# Side-chain swaps in a minibinder against a plant TIR domain protein

The target was a TIR domain-containing protein from Mesangiospermae.

Target sequence: MYRGKDGERELSRSQKPDQLWEVFINHRGIDTKRSVAGLLYDNLTRHELHPFMDVKSMSPGDKLFETIDSAIRNCKVGVAIFSPHYCESEFCLHELATLLESKKKVIPIFVDIKPSELRVMVNGRFGVEELQRFRWALMEAKYIVGLAFDSSNG

Starting binder: MKIKAYDGDYDEDKLLFEIEIEEDDEKEIEKVVDEFLKKYNGNAVLNPVDGKPFINLLTLFVKSELKK

Structure prediction before any mutation:
């Protein structure tokens, strides 16, 4: 048995980070991790699907974007869970834009927010091109058939 | 459970239809989702009246999109 330079081969199977995810769950953790997103993750798993959901807070600006981009390219469907603090997250906006740029099917879910309330504020964090990209992604998502839920009504 | 479908745009929501089905009838929920997807495009949304059936509806909606 040759000893590789890449240790992942040794069990000779592809339980690697590149595994197929049927569903990519795009959500703002502070709003939905312990509610809609977590429940969806669990229920999809019960239906023998493989959802991707980062259950940990991501560190800004490290290799996380490459991991996220790979998971998106390998998914079949993205679920974009919009919520009150969604547009404050560069990761959320990046994931949405990447899903749409990759021509993935996206299911928009509006939790405690109306489509008309989604907007990226000018706050100096984003360059002009990033702001245009994120605004484009939000506009695209608003025209996709989706679901809405107001948690205060039950 | 009651499911309401809206033709939502940026400025107003328009009720398209409302249907009442048994809460645990997953086959009927899937049928409603399939019919909704065939009839309504653009910025239309489904809104269950209470939160418990929402995750089931969402799951079936996702499964319906995966079949396409």
């Amino acid at each position: 048995m040759y000893r590789g330079k890449d240790g992942e081969r040794e069990l000779s199977r592809s339980q690697k980070p590149d595994q197929l995810w049927e569903v990519f769950i795009n959500h703002r953790g502070i709003d939905t991790k312990r509610s809609v997103a977590g429940l969806l993750y669990d229920n999809l798993t019960r239906h023998e699907l493989h959802p991707f959901m980062d259950v940990k807070s991501m560190s800004p600006g490290d290799k996380l974007f490459e991991t996220i981009d790979s998971a998106i390219r390998n998914c079949k469907v993205g679920v974009a869970i919009f919520s009150p603090h969604y547009c404050e997250s560069e990761f959320c906006l990046h994931e949405l834009a990447t899903l749409l740029e990759s021509k993935k099917k996206v299911i928009p879910i509006f939790v405690d927010i109306k489509p008309s309330e989604l907007r990226v504020m000018v706050n100096g964090r984003f360059g002009v091109e990033e702001l245009q990209r994120f605004r484009w992604a939000l506009m695209e998502a608003k025209y996709i058939v989706g679901l809405a839920f107001d948690s205060s009504n039950g | 459970m009651k499911i309401k479908a809206y033709d939502g745009d940026y400025d107003e929501d328009k009720l398209l239809f409302e249907i009442e089905i048994e809460e645990d009838d997953e086959k009927e929920i899937e049928k409603v989702v399939d019919e909704f997807l065939k009839k309504y495009n653009g910025n239309a949304v489904l809104n269950p009246v209470d939160g418990k059936p929402f995750i089931n509806l969402l799951t079936l909606f996702v499964k319906s999109e995966l079949k396409k």

All structures and binding effects described here were computed, not measured.

1. N47K changed a residue in the binder's third strand that rested against target A148. By the model, this design was more likely to bind than the start, and it became the parent, the basis for further swaps. K47 kept the A148 contact, and binder D9 reached target S116. Lysine's positive charge may have suited the nearby target D150, although no salt bridge appeared in this structure.

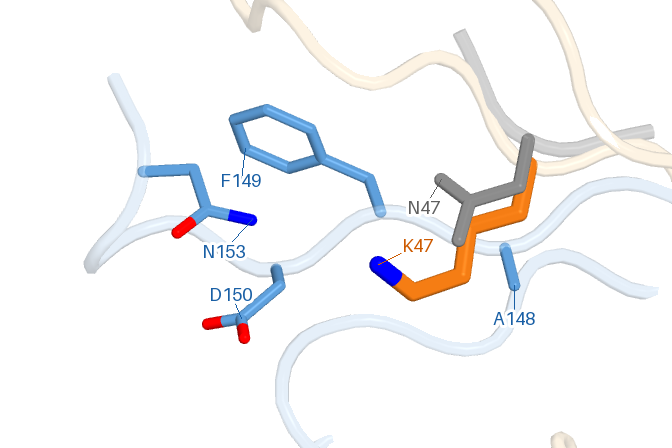
N47K beside target A148, F149, D150 and N153, with the old side chain gray, the new one orange and target residues blue. Dashes in these pictures mark polar contacts in a single prediction; the text follows the consensus of the predictions, so the two can differ.

2. T59I, E65M and K68Q altered the binder's second helix and tail. T59 had hydrogen-bonded to target N43 and touched H47, E65 had salt-bridged to target K105 and touched I107, and K68 had grazed K105. The model rated binding more likely, making this the parent. I59 lay against target N43, L44 and H47, M65 added target V77, and Q68 made a backbone hydrogen bond with K105. Binder K47 also gained a salt bridge to target D150. Better nonpolar packing may have helped, but no swap was isolated.

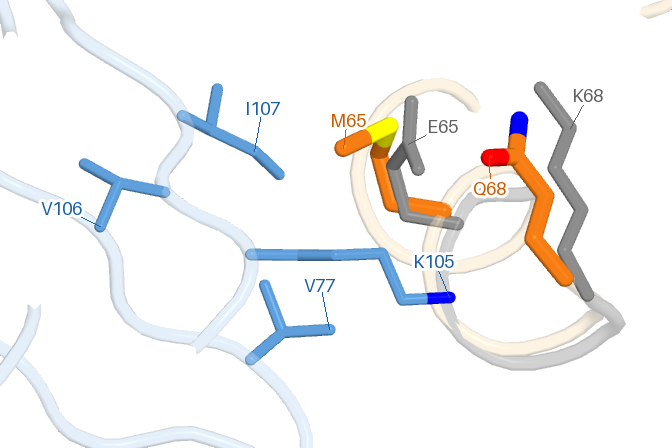
E65M and K68Q with target V77, K105, V106 and I107.

3. G8I, V62A and M65A came together. G8 had brushed target P115, V62 had touched target I107, and M65 had met target V77, K105 and I107. Predicted binding became far less likely, and the parent stayed. I8 settled against P115, but A62 hardly reached I107 and A65 kept only V77. The alanines probably left a hydrophobic patch poorly covered.

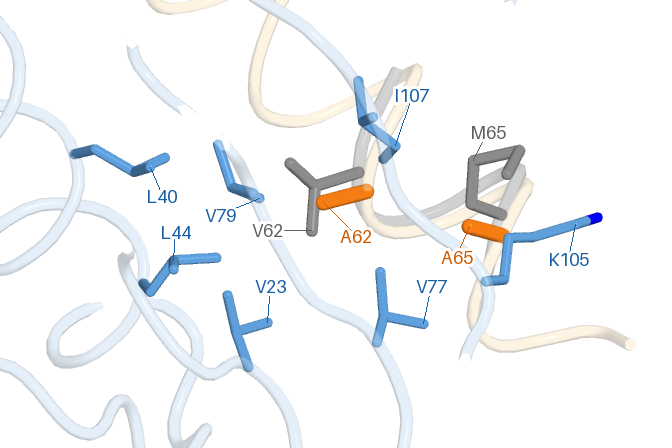
M65A and V62A among target residues including V77, K105 and I107.

4. K47L replaced the lysine that touched target A148 and paired with D150. This design was far less likely to bind, by the model, and was dropped. L47 still met A148, but the salt bridge vanished, as did binder G51's backbone hydrogen bond to D150. A nonpolar side chain apparently could not replace lysine beside this acidic residue.

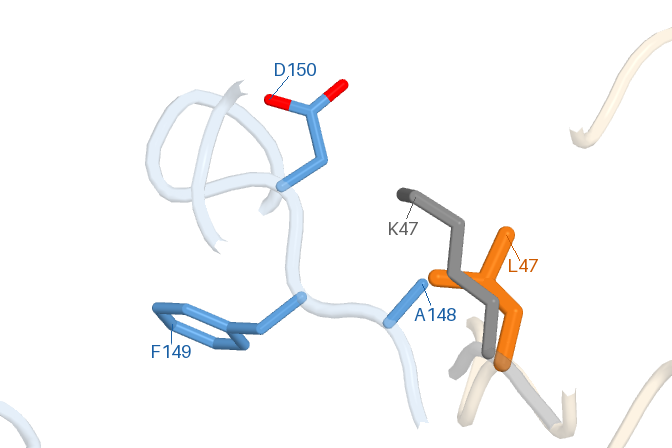
K47L with target A148, F149 and D150.

5. K47L was paired with L57M, changing the partner of target A148 and D150 along with a helix residue lying on target L147. The model judged the pair far less likely to bind, so the parent stood. M57 kept L147, and L47 touched target A148 and F149. The missing salt bridge was again a plausible cause, leaving methionine's own effect unclear.

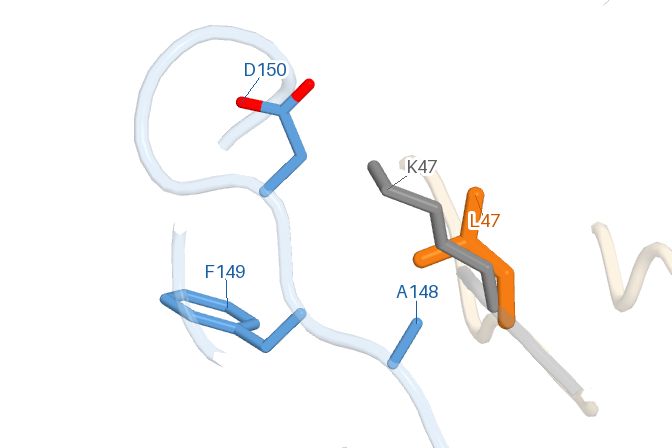
K47L, in the design with L57M, near target A148, F149 and D150.

6. V49D put an acid at a binder loop position with no lasting target contact. Binding was computed to be less likely, and the swap was discarded. D49 found no partner either, while binder K47 and G51 lost their bonds to target D150. The added negative charge may have repelled D150 or shifted the loop.

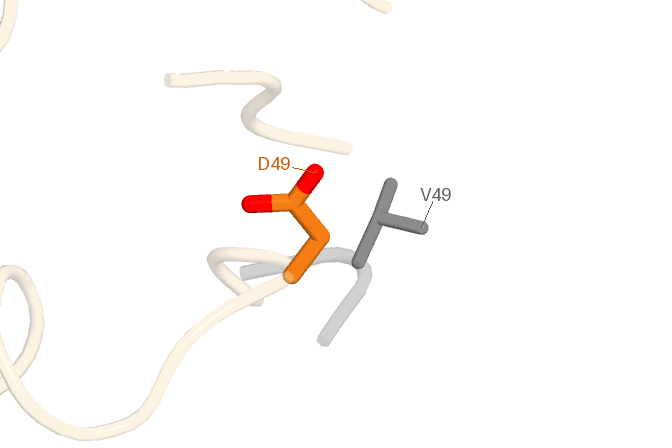
V49D, with no target residue close enough to draw.

7. G42I and K47I replaced a loop glycine that skimmed target Y143, I144 and V145, and the lysine paired with target D150. By the model, the result was far less likely to bind, and it was set aside. I42 leaned on Y143 and I47 on target A148, without the salt bridge. This fitted a preference for lysine at 47, though losing glycine's flexibility could also have mattered.

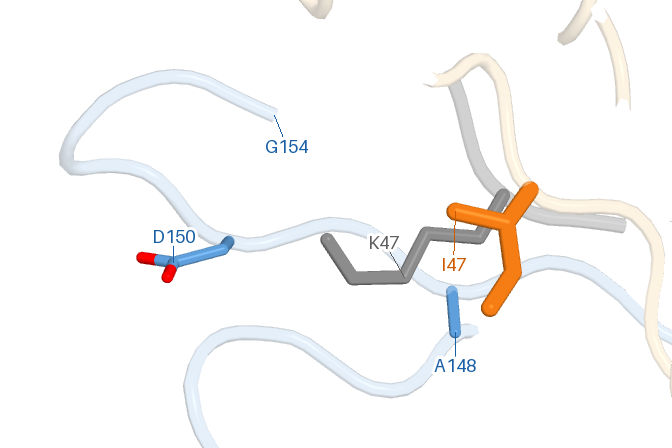
K47I with target A148, D150 and G154.

8. F61L exchanged a ring on the second helix that spanned target I107, V145, G146 and L147. The swap made binding far less likely in the model, so F61 stayed. Leucine reached only I107 and L147, suggesting that the broader ring was needed to cover this surface.

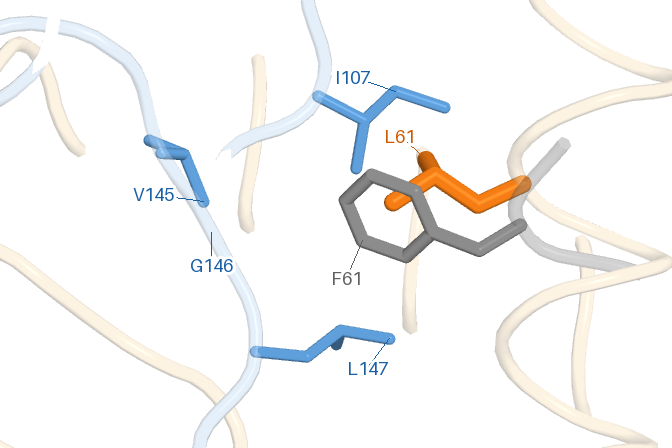
F61L with target I107, V145, G146 and L147.

9. D11N neutralized a binder loop residue that formed a salt bridge with target K114. The design was predicted to be about as likely to bind as the parent, which was retained. N11 had no steady partner, so this charge pair seemed to contribute little.

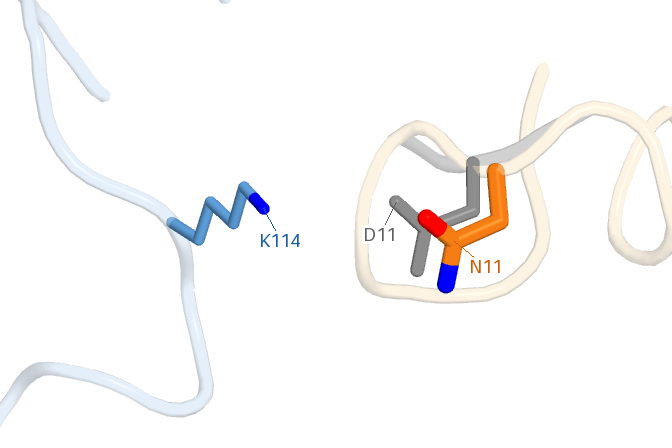
D11N beside target K114.

10. K14N and L57M changed a loop residue without persistent target contacts and the leucine lying on target L147. The model found this design more likely to bind, and it became the parent. N14 remained off the interface and M57 stayed on L147, while binder F54 gained target I109, L147 and A148. Binder G51's bond to target D150 disappeared, so it was evidently dispensable. Methionine may have let F54 settle differently, but removing the lysine's charge could also have helped.

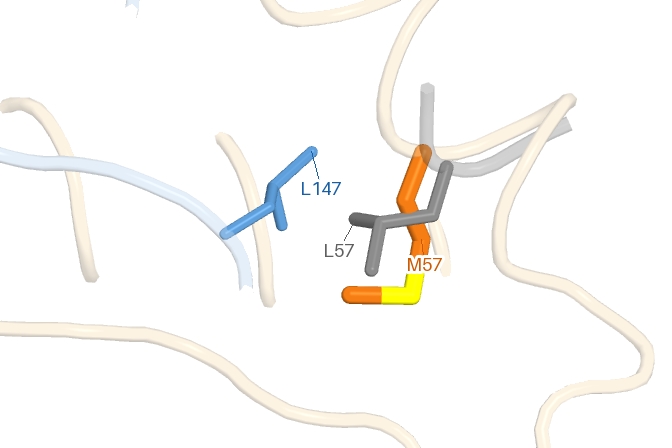
L57M beside target L147.

11. I59L and L66F altered the second helix, where I59 touched target N43, L44 and H47, and L66 touched target E22, L49, K76 and V77. Modelled binding was less likely, and neither swap was kept. F66 had the same neighbors as before, whereas L59 retained only L44. Isoleucine's branching may have fitted the target helix better, though the bulk of F66 could have contributed.

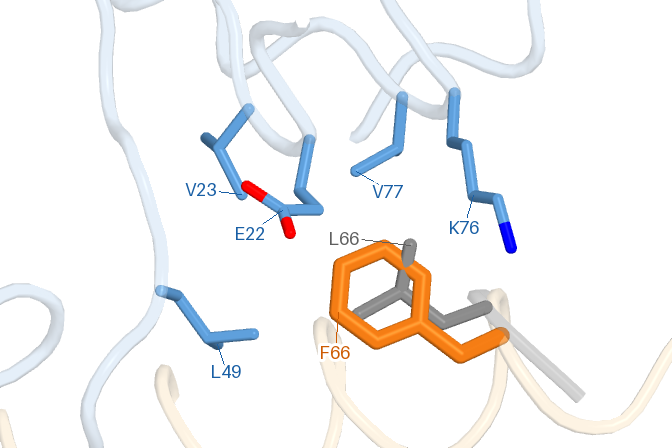
L66F with target E22, V23, L49, K76 and V77.

12. L46I came with the reversions M65E and Q68K. L46 had bonded through its backbone to target G146 and A148 and touched L147, M65 had met target V77, K105 and I107, and Q68 had bonded to K105. By the model, binding was about equally likely, and the parent remained. I46 preserved the strand contacts and E65 still touched V77 and I107, but the hydrogen bonds to K105 were gone. This hinted, without proof, that T59I had mattered most in design 2.

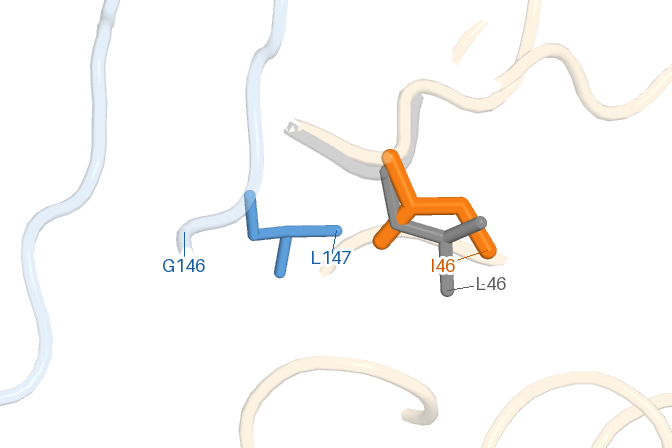
L46I with target G146 and L147.

13. D9E and K47R enlarged side chains while preserving their charges. D9 had touched target K114 and hydrogen-bonded to S116, and K47 had paired with target D150. The design came out far less likely to bind in the model and was dropped. E9 kept its bonds and added target P115, while R47 touched target A148 but formed no salt bridge. Positive charge alone may not have sufficed at 47, although the swaps were not separated.

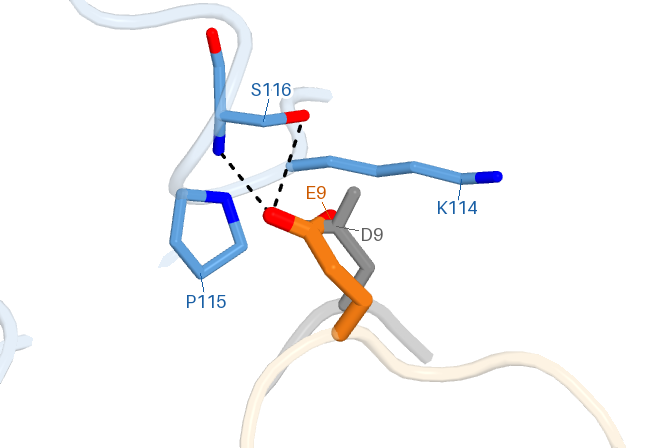
D9E with target K114, P115 and S116.

14. D9Y, N43L and F54R replaced, respectively, the partner of target K114 and S116, a loop residue on target Y143, and a ring against target I109, L147, A148 and F149. The model rated binding less likely, leaving the parent in place. Y9 moved to Y143, L43 added a backbone hydrogen bond there, and R54 only grazed F149. Arginine probably suited that nonpolar patch poorly, and binder Y10's loss of target I113 and P115 may have added to the cost.

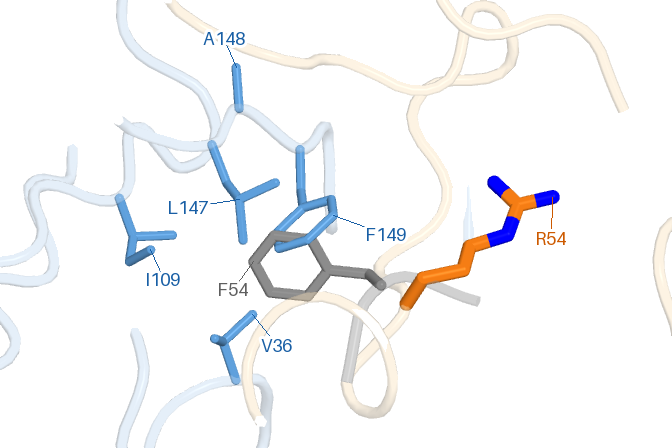
F54R with target V36, I109, L147, A148 and F149.

15. D9P and A44G changed the aspartate bonded to target S116 and a strand residue whose backbone paired with target G146. Binding was far less likely, by the model, and both were discarded. G44 kept its bond, but P9 lay against target K142 and Y143. Binder Y10 lost target I113, and binder D11 lost its salt bridge. Proline may have redirected the loop, and glycine may have loosened the strand.

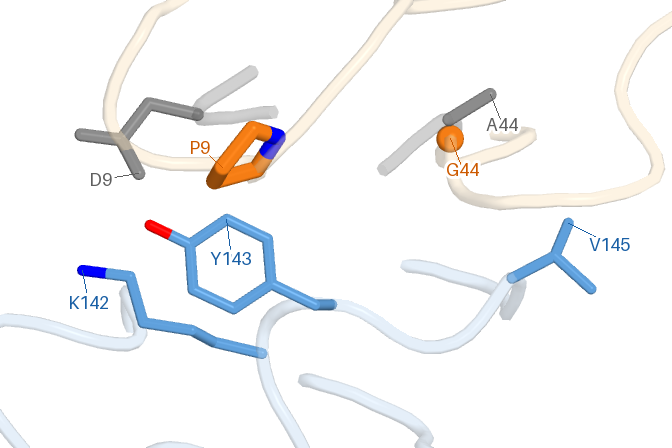
D9P and A44G near target K142, Y143 and V145, with the old binder laid onto the new pose.

16. F36L, D50P and I55F came together. F36 had rested on target V145, D50 had brushed target N153, and I55 had touched target L39 and N43. The computed design was less likely to bind and was not adopted. L36 scarcely reached V145, P50 met target F149, and F55 added target V36 and L40. The contacts did not clearly explain the result, though thinner packing at 36 may have outweighed the gains.

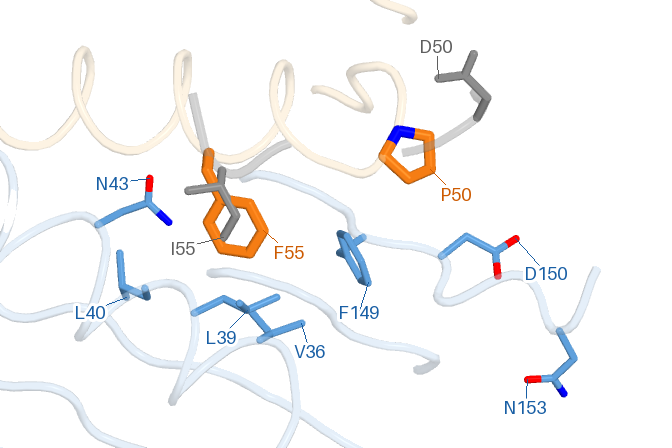
I55F and D50P with target residues including V36, L39, L40, N43 and F149.

Design 10 was the best overall, carrying K14N, N47K, L57M, T59I, E65M and K68Q. By the model, it was far more likely to bind than the start, and its interface was predicted with confidence.

Final binder: MKIKAYDGDYDEDNLLFEIEIEEDDEKEIEKVVDEFLKKYNGNAVLKPVDGKPFINMLILFVKSMLKQ

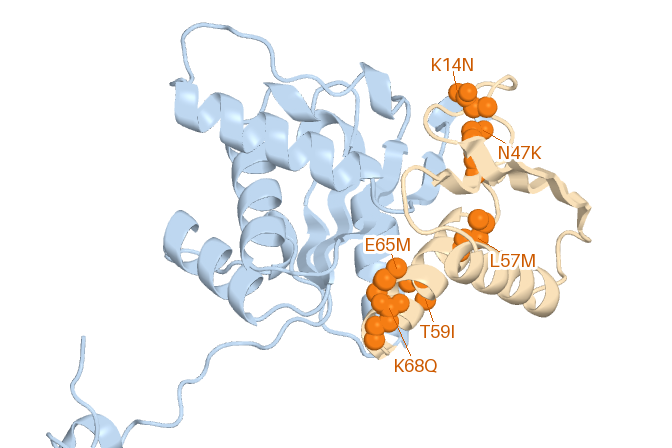
The final complex, with the target pale blue, the binder pale orange and side chains that differ from the start as orange spheres.

The predictions favored a binder strand at positions 44 to 46 whose backbone paired with target G146 and A148, followed by lysine at 47 facing target D150. They also favored a full hydrophobic face on the second helix. Aromatic F54 and F61, with M57 and L58, surrounded target L147, while binder I59 met target N43, L44 and H47, and binder V62, M65 and L66 covered the patch around target I107 and V77. In the early loop, they favored keeping D9 and Y10 against target residues 113 to 116.

The salt bridge to target K114 and the hydrogen bonds to target K105 appeared optional. The predictions argued against leucine at binder position 47 or 61, and against aspartate at 49. With less certainty, because the swaps came in groups, they also disfavored isoleucine or arginine at 47, arginine at 54, alanines at 62 and 65, and replacing D9.